Substitutions in a minibinder against a putative acetyltransferase

The target was a putative acetyltransferase from Rhodobacterales.

Target sequence: MSAPVIALRRADPADAGKLGAMITEAVTARAWKPRLHSGAEDIAHAGLLIDRGWVTVADCDEETRGFIAREGDFIHALFVASRFQRRGLGAALLRDAQARCPRLDLWTFERNLGAQRFYLRHGFVEVDRTRGDNEEGLPDIHYRWQRPGVAASAAHTHAASFQESQT

Starting binder: MDLSKIKGKEDAIVFIHAFRDRYELVLYYKDGNKVFVLGTIKKEELEEFIKELKKEGLKYEIVPPYKQ

This is the structural model for those sequences.
């Protein structure tokens, strides 16, 4: 019995439709999340993420089944097709990002319990949360991961850098 | 960016994607789901950019941030 083959690759513009559909599917499946975006907006957003060079896709069974969008140390998105969420695609995408960066930051909704467990399992810790001062009106949580052995010496420098933005 | 050079404006929409600290600008054509990135503007530049879009007859929508 063989495990499914997961292949990671950089996304290209032709992937925008598939990745947009993954966003649409994931959001529609979450009963607690208001639908703020159209299908066209989801496709355009995926195309934007791809154009910026932020997107790694995970192919499984010769089909695109997940992706991660990362800008430097910030994860904008991590989506896995619902039928494939327990097949290791999310872990493969996240570990690839962890291999490339000494630390990572992201936000997820408090009600997304699966995402919280997933990030905690992968060494992320909660650093802040909001009460819902966002467009969705839902509490969200700031998670941070730092490569072991780096965090203490970088804390002063990192706080100053974060405040000044990477633009 | 020079909005006057955009073709097929009646078939296009500019999505103004909100990020935490900026807007990312995307030109979208429904026919063929074509996506073209126009660039980035600072949060304080939004009003002036919308005036330019209206001047050029471009449809637009402000797209809320994506979050999981």
């Amino acid at each position: 019995m063989s495990a499914p083959v997961i292949a990671l690759r950089r996304a290209d513009p032709a992937d925008a439709g598939k990745l947009g559909a993954m966003i649409t599917e994931a959001v529609t499946a979450r009963a607690w999340k208001p639908r703020l975006h159209s299908g066209a907006e989801d496709i355009a957003h995926a195309g934007l993420l791809i154009d910026r060079g932020w997107v790694t896709v995970a192919d499984c069974d010769e089909e695109t089944r997940g992706f991660i969008a990362r800008e430097g140390d910030f994860i904008h998105a991590l989506f896995v097709a619902s039928r494939f969420q327990r097949r290791g695609l999310g872990a493969a995408l996240l570990r690839d990002a962890q291999a490339r960066c000494p630390r990572l930051d992201l936000w997820t909704f408090e009600r997304n319990l699966g995402a919280q467990r997933f990030y905690l399992r992968h060494g992320f810790v909660e650093v802040d949360r909001t009460r819902g001062d966002n467009e969705e009106g839902l509490p969200d949580i700031h998670y941070r991961w730092q490569r072991p052995g780096v965090a203490a010496s970088a804390a002063h420098t990192h706080a100053a850098s974060f405040q000044e933005s990477q633009t | 960016m020079d909005l006057s050079k955009i073709k097929g404006k009646e078939d296009a929409i500019v999505f103004i994607h909100a990020f935490r600290d900026r807007y990312e600008l995307v030109l979208y054509y429904k026919d063929g789901n074509k996506v073209f990135v126009l660039g980035t503007i600072k949060k304080e530049e939004l009003e002036e950019f919308i005036k330019e879009l209206k001047k050029e007859g471009l449809k637009y929508e402000i797209v809320p941030p994506y979050k999981q």

Every structure here, and every gain, loss or lack of change, was computed rather than measured.

The first candidate, Y28L with Y66F, was expected to be a far weaker binder than its parent, the starting design. Binder Tyr28 had touched target Ala40, while Tyr66, in the binder's tail, had hydrogen-bonded to target Glu41 and Asp42. Phenylalanine lacks tyrosine's hydroxyl, but no reliable complex emerged to show what had mattered.

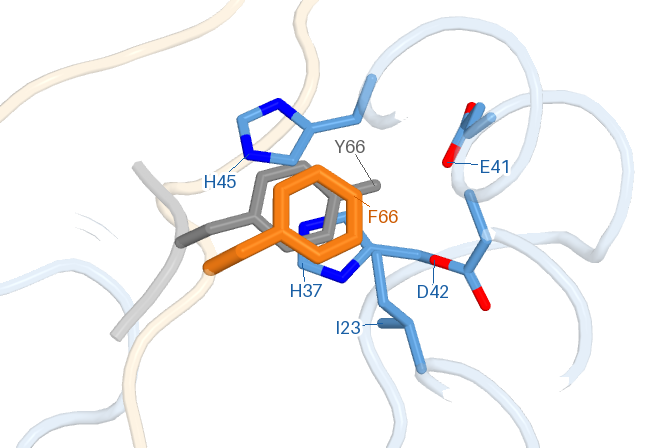
Y66F near target Glu41 and Asp42, with the old side chain gray, the new one orange and target residues blue. These views use one predicted model apiece and draw its polar contacts as dashes; a bond that most other predictions lack is treated as absent in the text.

E24F with P64N also gave a much weaker predicted binder, with no dependable placement. The substitutions removed binder Glu24's salt bridge to target Arg52 and a rigid proline lying against target Leu36, His37 and Glu135. Either loss could have been responsible.

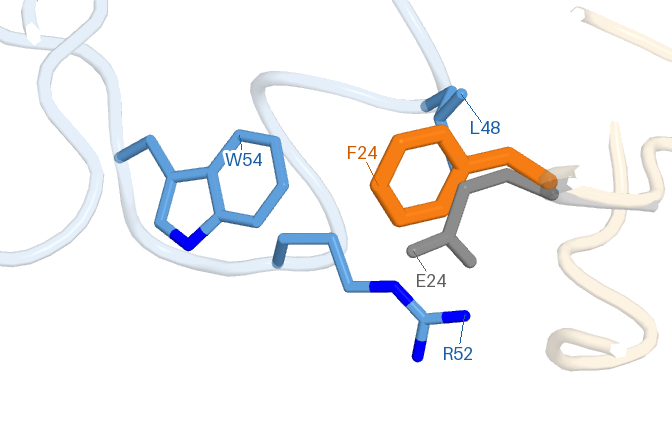
E24F laid onto the parent's pose, near target Leu48 and Arg52.

With F15Y and V63L, predicted binding stayed about the same. Binder Tyr15 kept target Glu41 and Ala44 but lost Ala40, and Leu63 touched target Glu41 as valine had. These conservative changes seemed tolerated together, but were not kept.

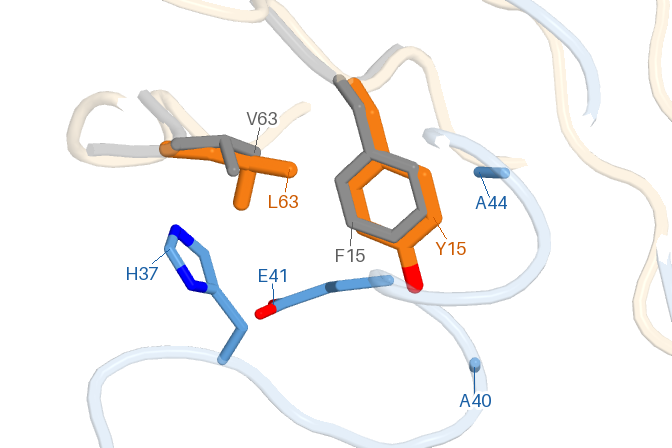
F15Y and V63L beside target Ala40, Glu41 and Ala44.

The candidate carrying F19W and N33K was expected to be a stronger binder, and became the parent. Binder Phe19 had rested on target Leu48, Trp54 and His76, whereas tryptophan met Arg52 and Trp54. Binder Lys33 touched target Ile43, as asparagine had. The broader ring or the added charge may have helped, but their effects were not separated.

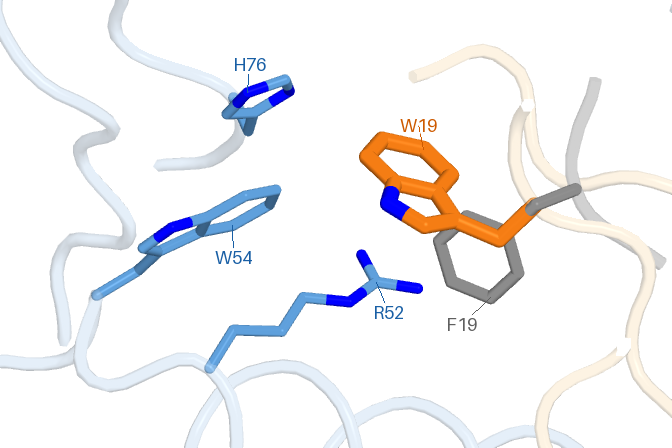
F19W near target Arg52, Trp54 and His76, with the old binder laid onto the new pose.

Combining F15W and Y66I made for a far weaker expected binder, which could not be placed confidently. Binder Phe15 had covered target Ala40, Glu41 and Ala44, where tryptophan might have been too bulky. Isoleucine, meanwhile, could not supply the side-chain hydrogen bonds of binder Tyr66.

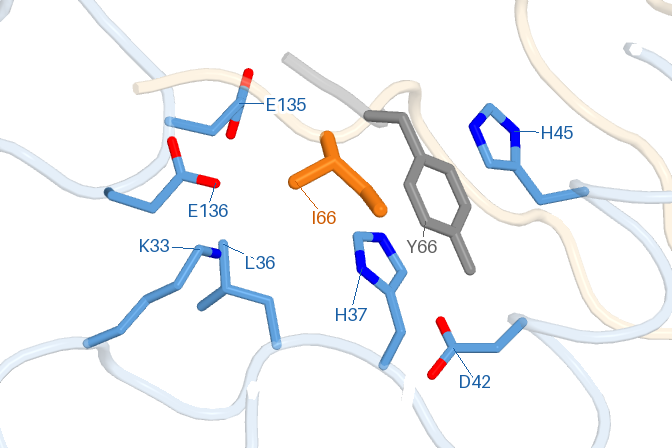
Y66I laid onto the parent's pose, near target His37, Asp42 and His45.

E24R alone was expected to make a much weaker binder, and left no trustworthy pose. Binder Glu24 had lain against target Leu48 and paired with Arg52. Reversing its charge probably turned that attraction into repulsion between two arginines.

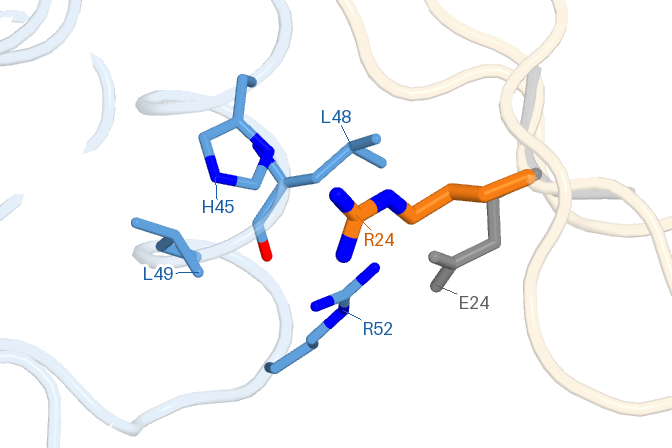
E24R laid onto the parent's pose, beside target Leu48 and Arg52.

F15M with E61H sharply lowered predicted binding. Binder Glu61 had sat near the like-charged target Glu41, so replacing it might have eased repulsion, while methionine removed the binder's flat ring from the same target helix. Without a reliable complex, the cause stayed unresolved.

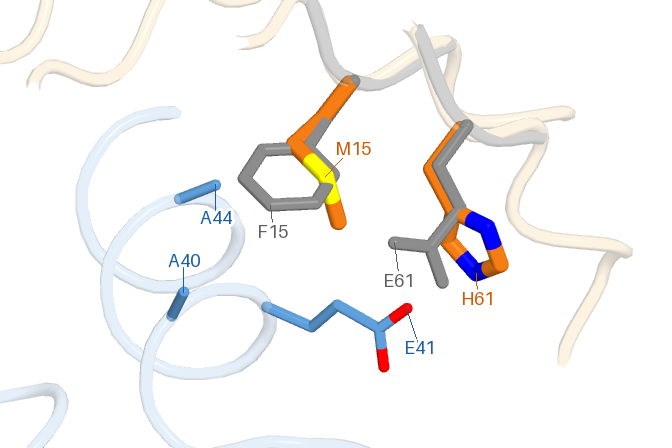
F15M and E61H laid onto the parent's pose, near target Ala40, Glu41 and Ala44.

K67R yielded a stronger expected binder and was carried forward. Binder Lys67 had touched target Phe109 and formed a salt bridge with Asp140. Arginine kept the Phe109 contact, reached target Asn134 and paired instead with Glu135 and Glu136. Its broad, charged guanidinium group can engage neighbouring carboxylates, which plausibly suited this acidic loop. Binder Trp19 also moved from target Arg52 to Leu48 and His76.

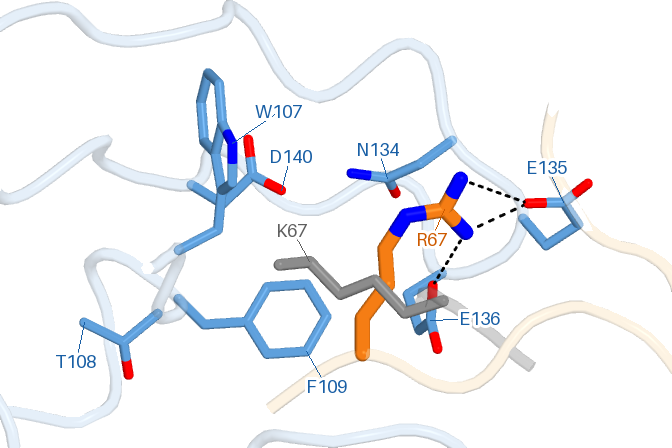
K67R among target Phe109, Asn134, Glu135, Glu136 and Asp140.

Against this new parent, H17I with P64R was expected to be a far weaker binder. Binder His17 and Pro64 had contacted target His45 and His37, respectively. The candidate docked differently, with Ile17 on target Gly39 and Ile43, and Arg64 only grazing target Ala21. One or both original residues may have helped set the binder's orientation.

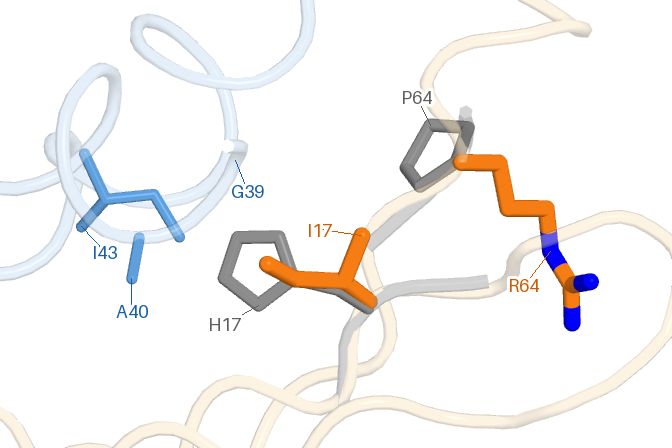
H17I and P64R with target Gly39, Ala40 and Ile43, the old binder laid onto the new pose.

A much weaker binder was also predicted for V35T with Q68H. Binder Val35 had covered target Ile43, Ala44 and Gly47, but the more polar threonine kept only Ile43. The binder's terminal Gln68 had hydrogen-bonded to target Leu78, Thr108, Phe109 and Asn112, whereas histidine simply leaned on target His76 in a shifted pose. Losing that network looked costly, though neither substitution was tested alone.

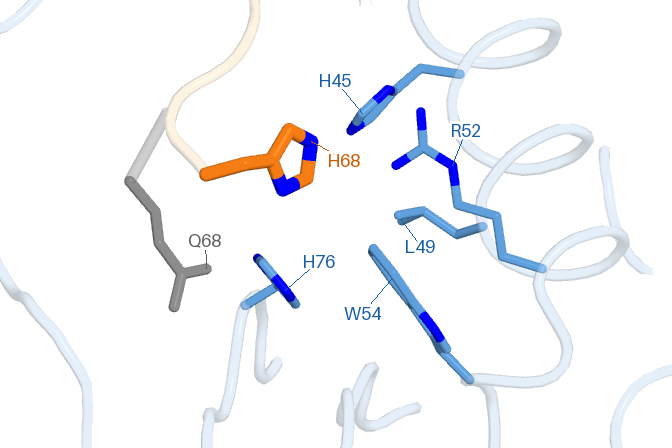
Q68H with target Trp54 and His76, the old binder laid onto the new pose.

Y66F by itself was expected to give a far weaker binder. The ring still lay against target His37 and His45, but the hydrogen bonds to target Asp42 and the Glu41 backbone vanished. Since the two residues differ only by a hydroxyl, that group appeared to be an important anchor, and its loss could have sufficed to explain both earlier candidates that replaced binder Tyr66.

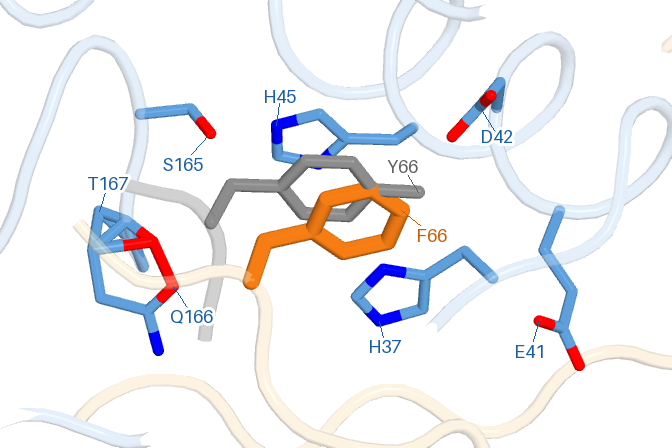
Y66F beside target His37, Glu41, Asp42 and His45.

Predicted binding fell steeply with T40I. Binder Thr40 had hydrogen-bonded to target Arg52, while isoleucine made no lasting target contact. Both side chains are branched, but only threonine offers an oxygen, suggesting that this position needed a polar partner for the arginine.

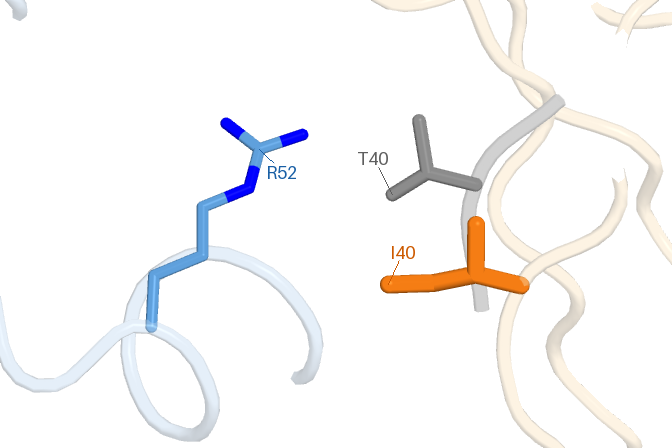
T40I near target Arg52.

E24R paired with E61A was expected to be a much weaker binder, and had no credible pose. Removing the binder's negative charge near target Glu41 evidently did not compensate for reversing the charge facing target Arg52.

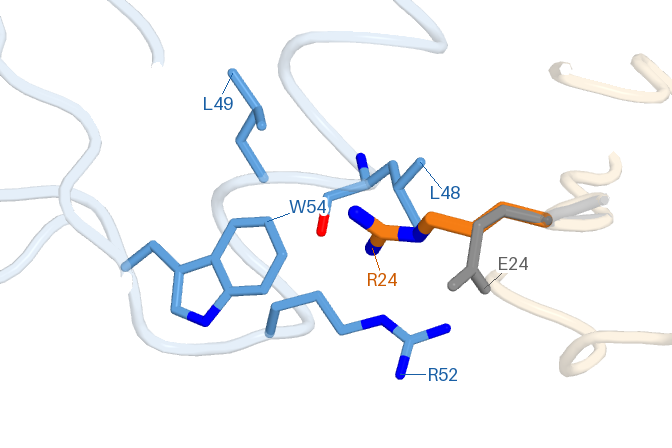
E24R overlaid on the parent's pose, with target Leu48, Arg52 and Trp54.

G8R with E24R likewise produced a far weaker predicted binder of uncertain placement. Binder Gly8 lay in a loop without persistent target contact, so losing the salt bridge to target Arg52 was the simplest explanation.

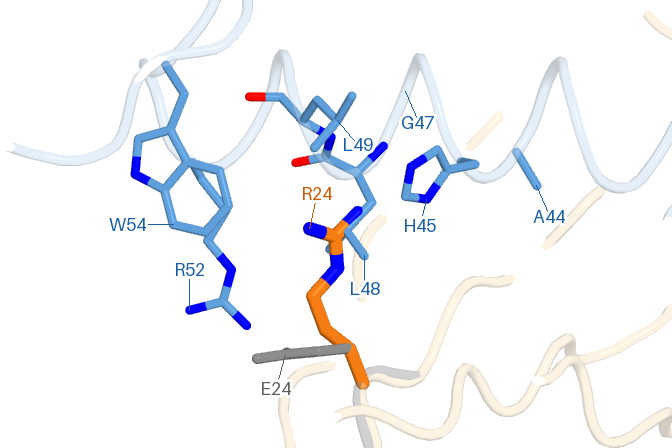
E24R overlaid on the parent's pose, with target His45, Leu48 and Arg52.

Shortening two side chains through E24D and V37A gave a much weaker expected binder. Binder Asp24 retained the salt bridge to target Arg52, but Ala37 kept only target Asp51, losing valine's contact with Leu48. Binder Thr40 also lost its hydrogen bond to Arg52. Preserving charge was therefore not enough; reach, hydrophobic packing or both probably mattered too.

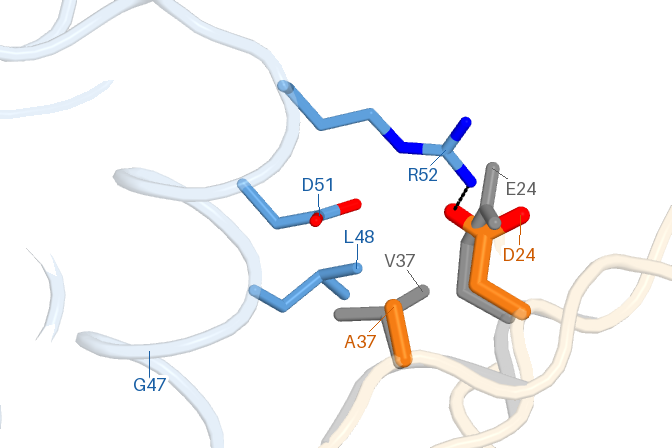
E24D and V37A beside target Leu48, Asp51 and Arg52.

The K33E candidate was expected to be a far weaker binder. Glutamate touched target Ile43 just as lysine had, so the local contact did not explain the result. Negative charge may have been unwelcome near a target helix bearing Glu41 and Asp42, and binder Thr40 again lost its hydrogen bond.

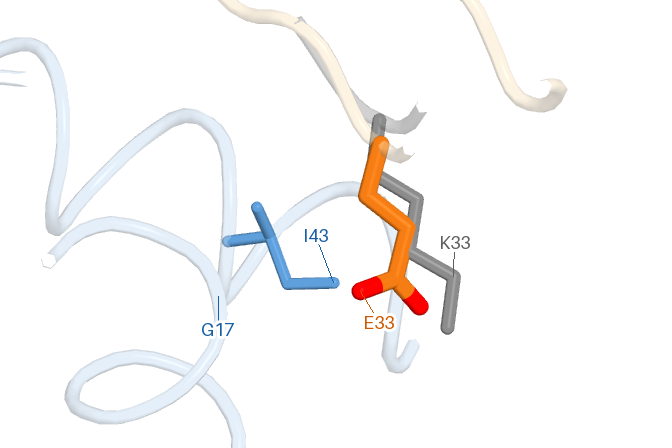
K33E with target Gly17 and Ile43.

For V37A with Q68R, the prediction was a much weaker binder with no well-defined complex. Alanine trimmed the side chain facing target Leu48 and Asp51, while arginine put a long, charged group where binder Gln68 had bonded to the backbone of target Leu78. Either could have contributed.

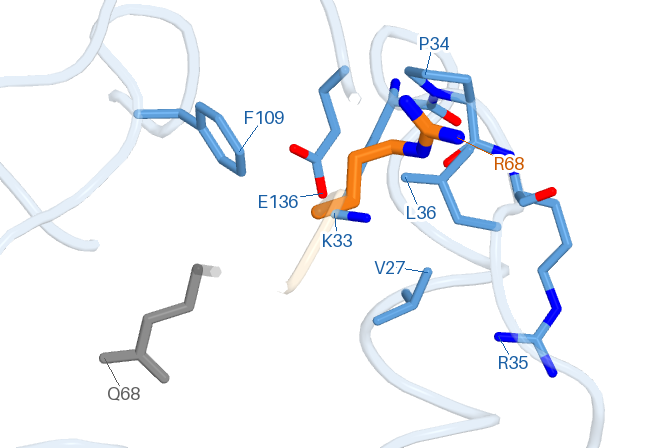
Q68R laid onto the parent's pose, near target Leu36, Phe109 and Glu136.

The best design carried F19W, N33K and K67R. It was expected to be a far stronger binder than the start, and its interface was predicted with confidence.

Final binder: MDLSKIKGKEDAIVFIHAWRDRYELVLYYKDGKKVFVLGTIKKEELEEFIKELKKEGLKYEIVPPYRQ

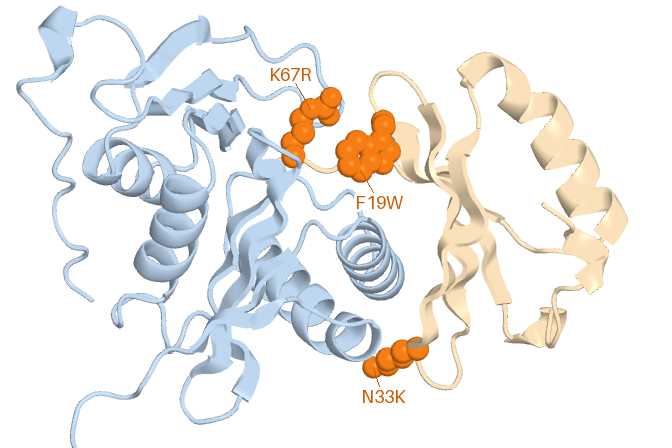
The final complex, with the target pale blue, the binder pale orange and the side chains changed by F19W, N33K and K67R as orange spheres.

Overall, the predictions favored a binder whose strands covered the target helix from Ala40 to Arg52. Binder Phe15, Val35 and Val37 supplied hydrophobic packing, although they were only varied alongside other positions, and tyrosine seemed acceptable at 15. Target Arg52 was best served by glutamate at binder position 24 and a hydrogen-bonding threonine at 40. Binder Trp19 and Lys33 were favored as a pair.

In the binder's tail, the predictions favored tyrosine at 66 for its hydroxyl near target Asp42, and arginine at 67 for target Glu135 and Glu136. Paired substitutions gave less direct support for keeping binder Pro64 and Gln68, along with His17 in the first strand. The clearest things to avoid in the binder were positive charge at 24, negative charge at 33, and the loss of a hydroxyl at 40 or 66.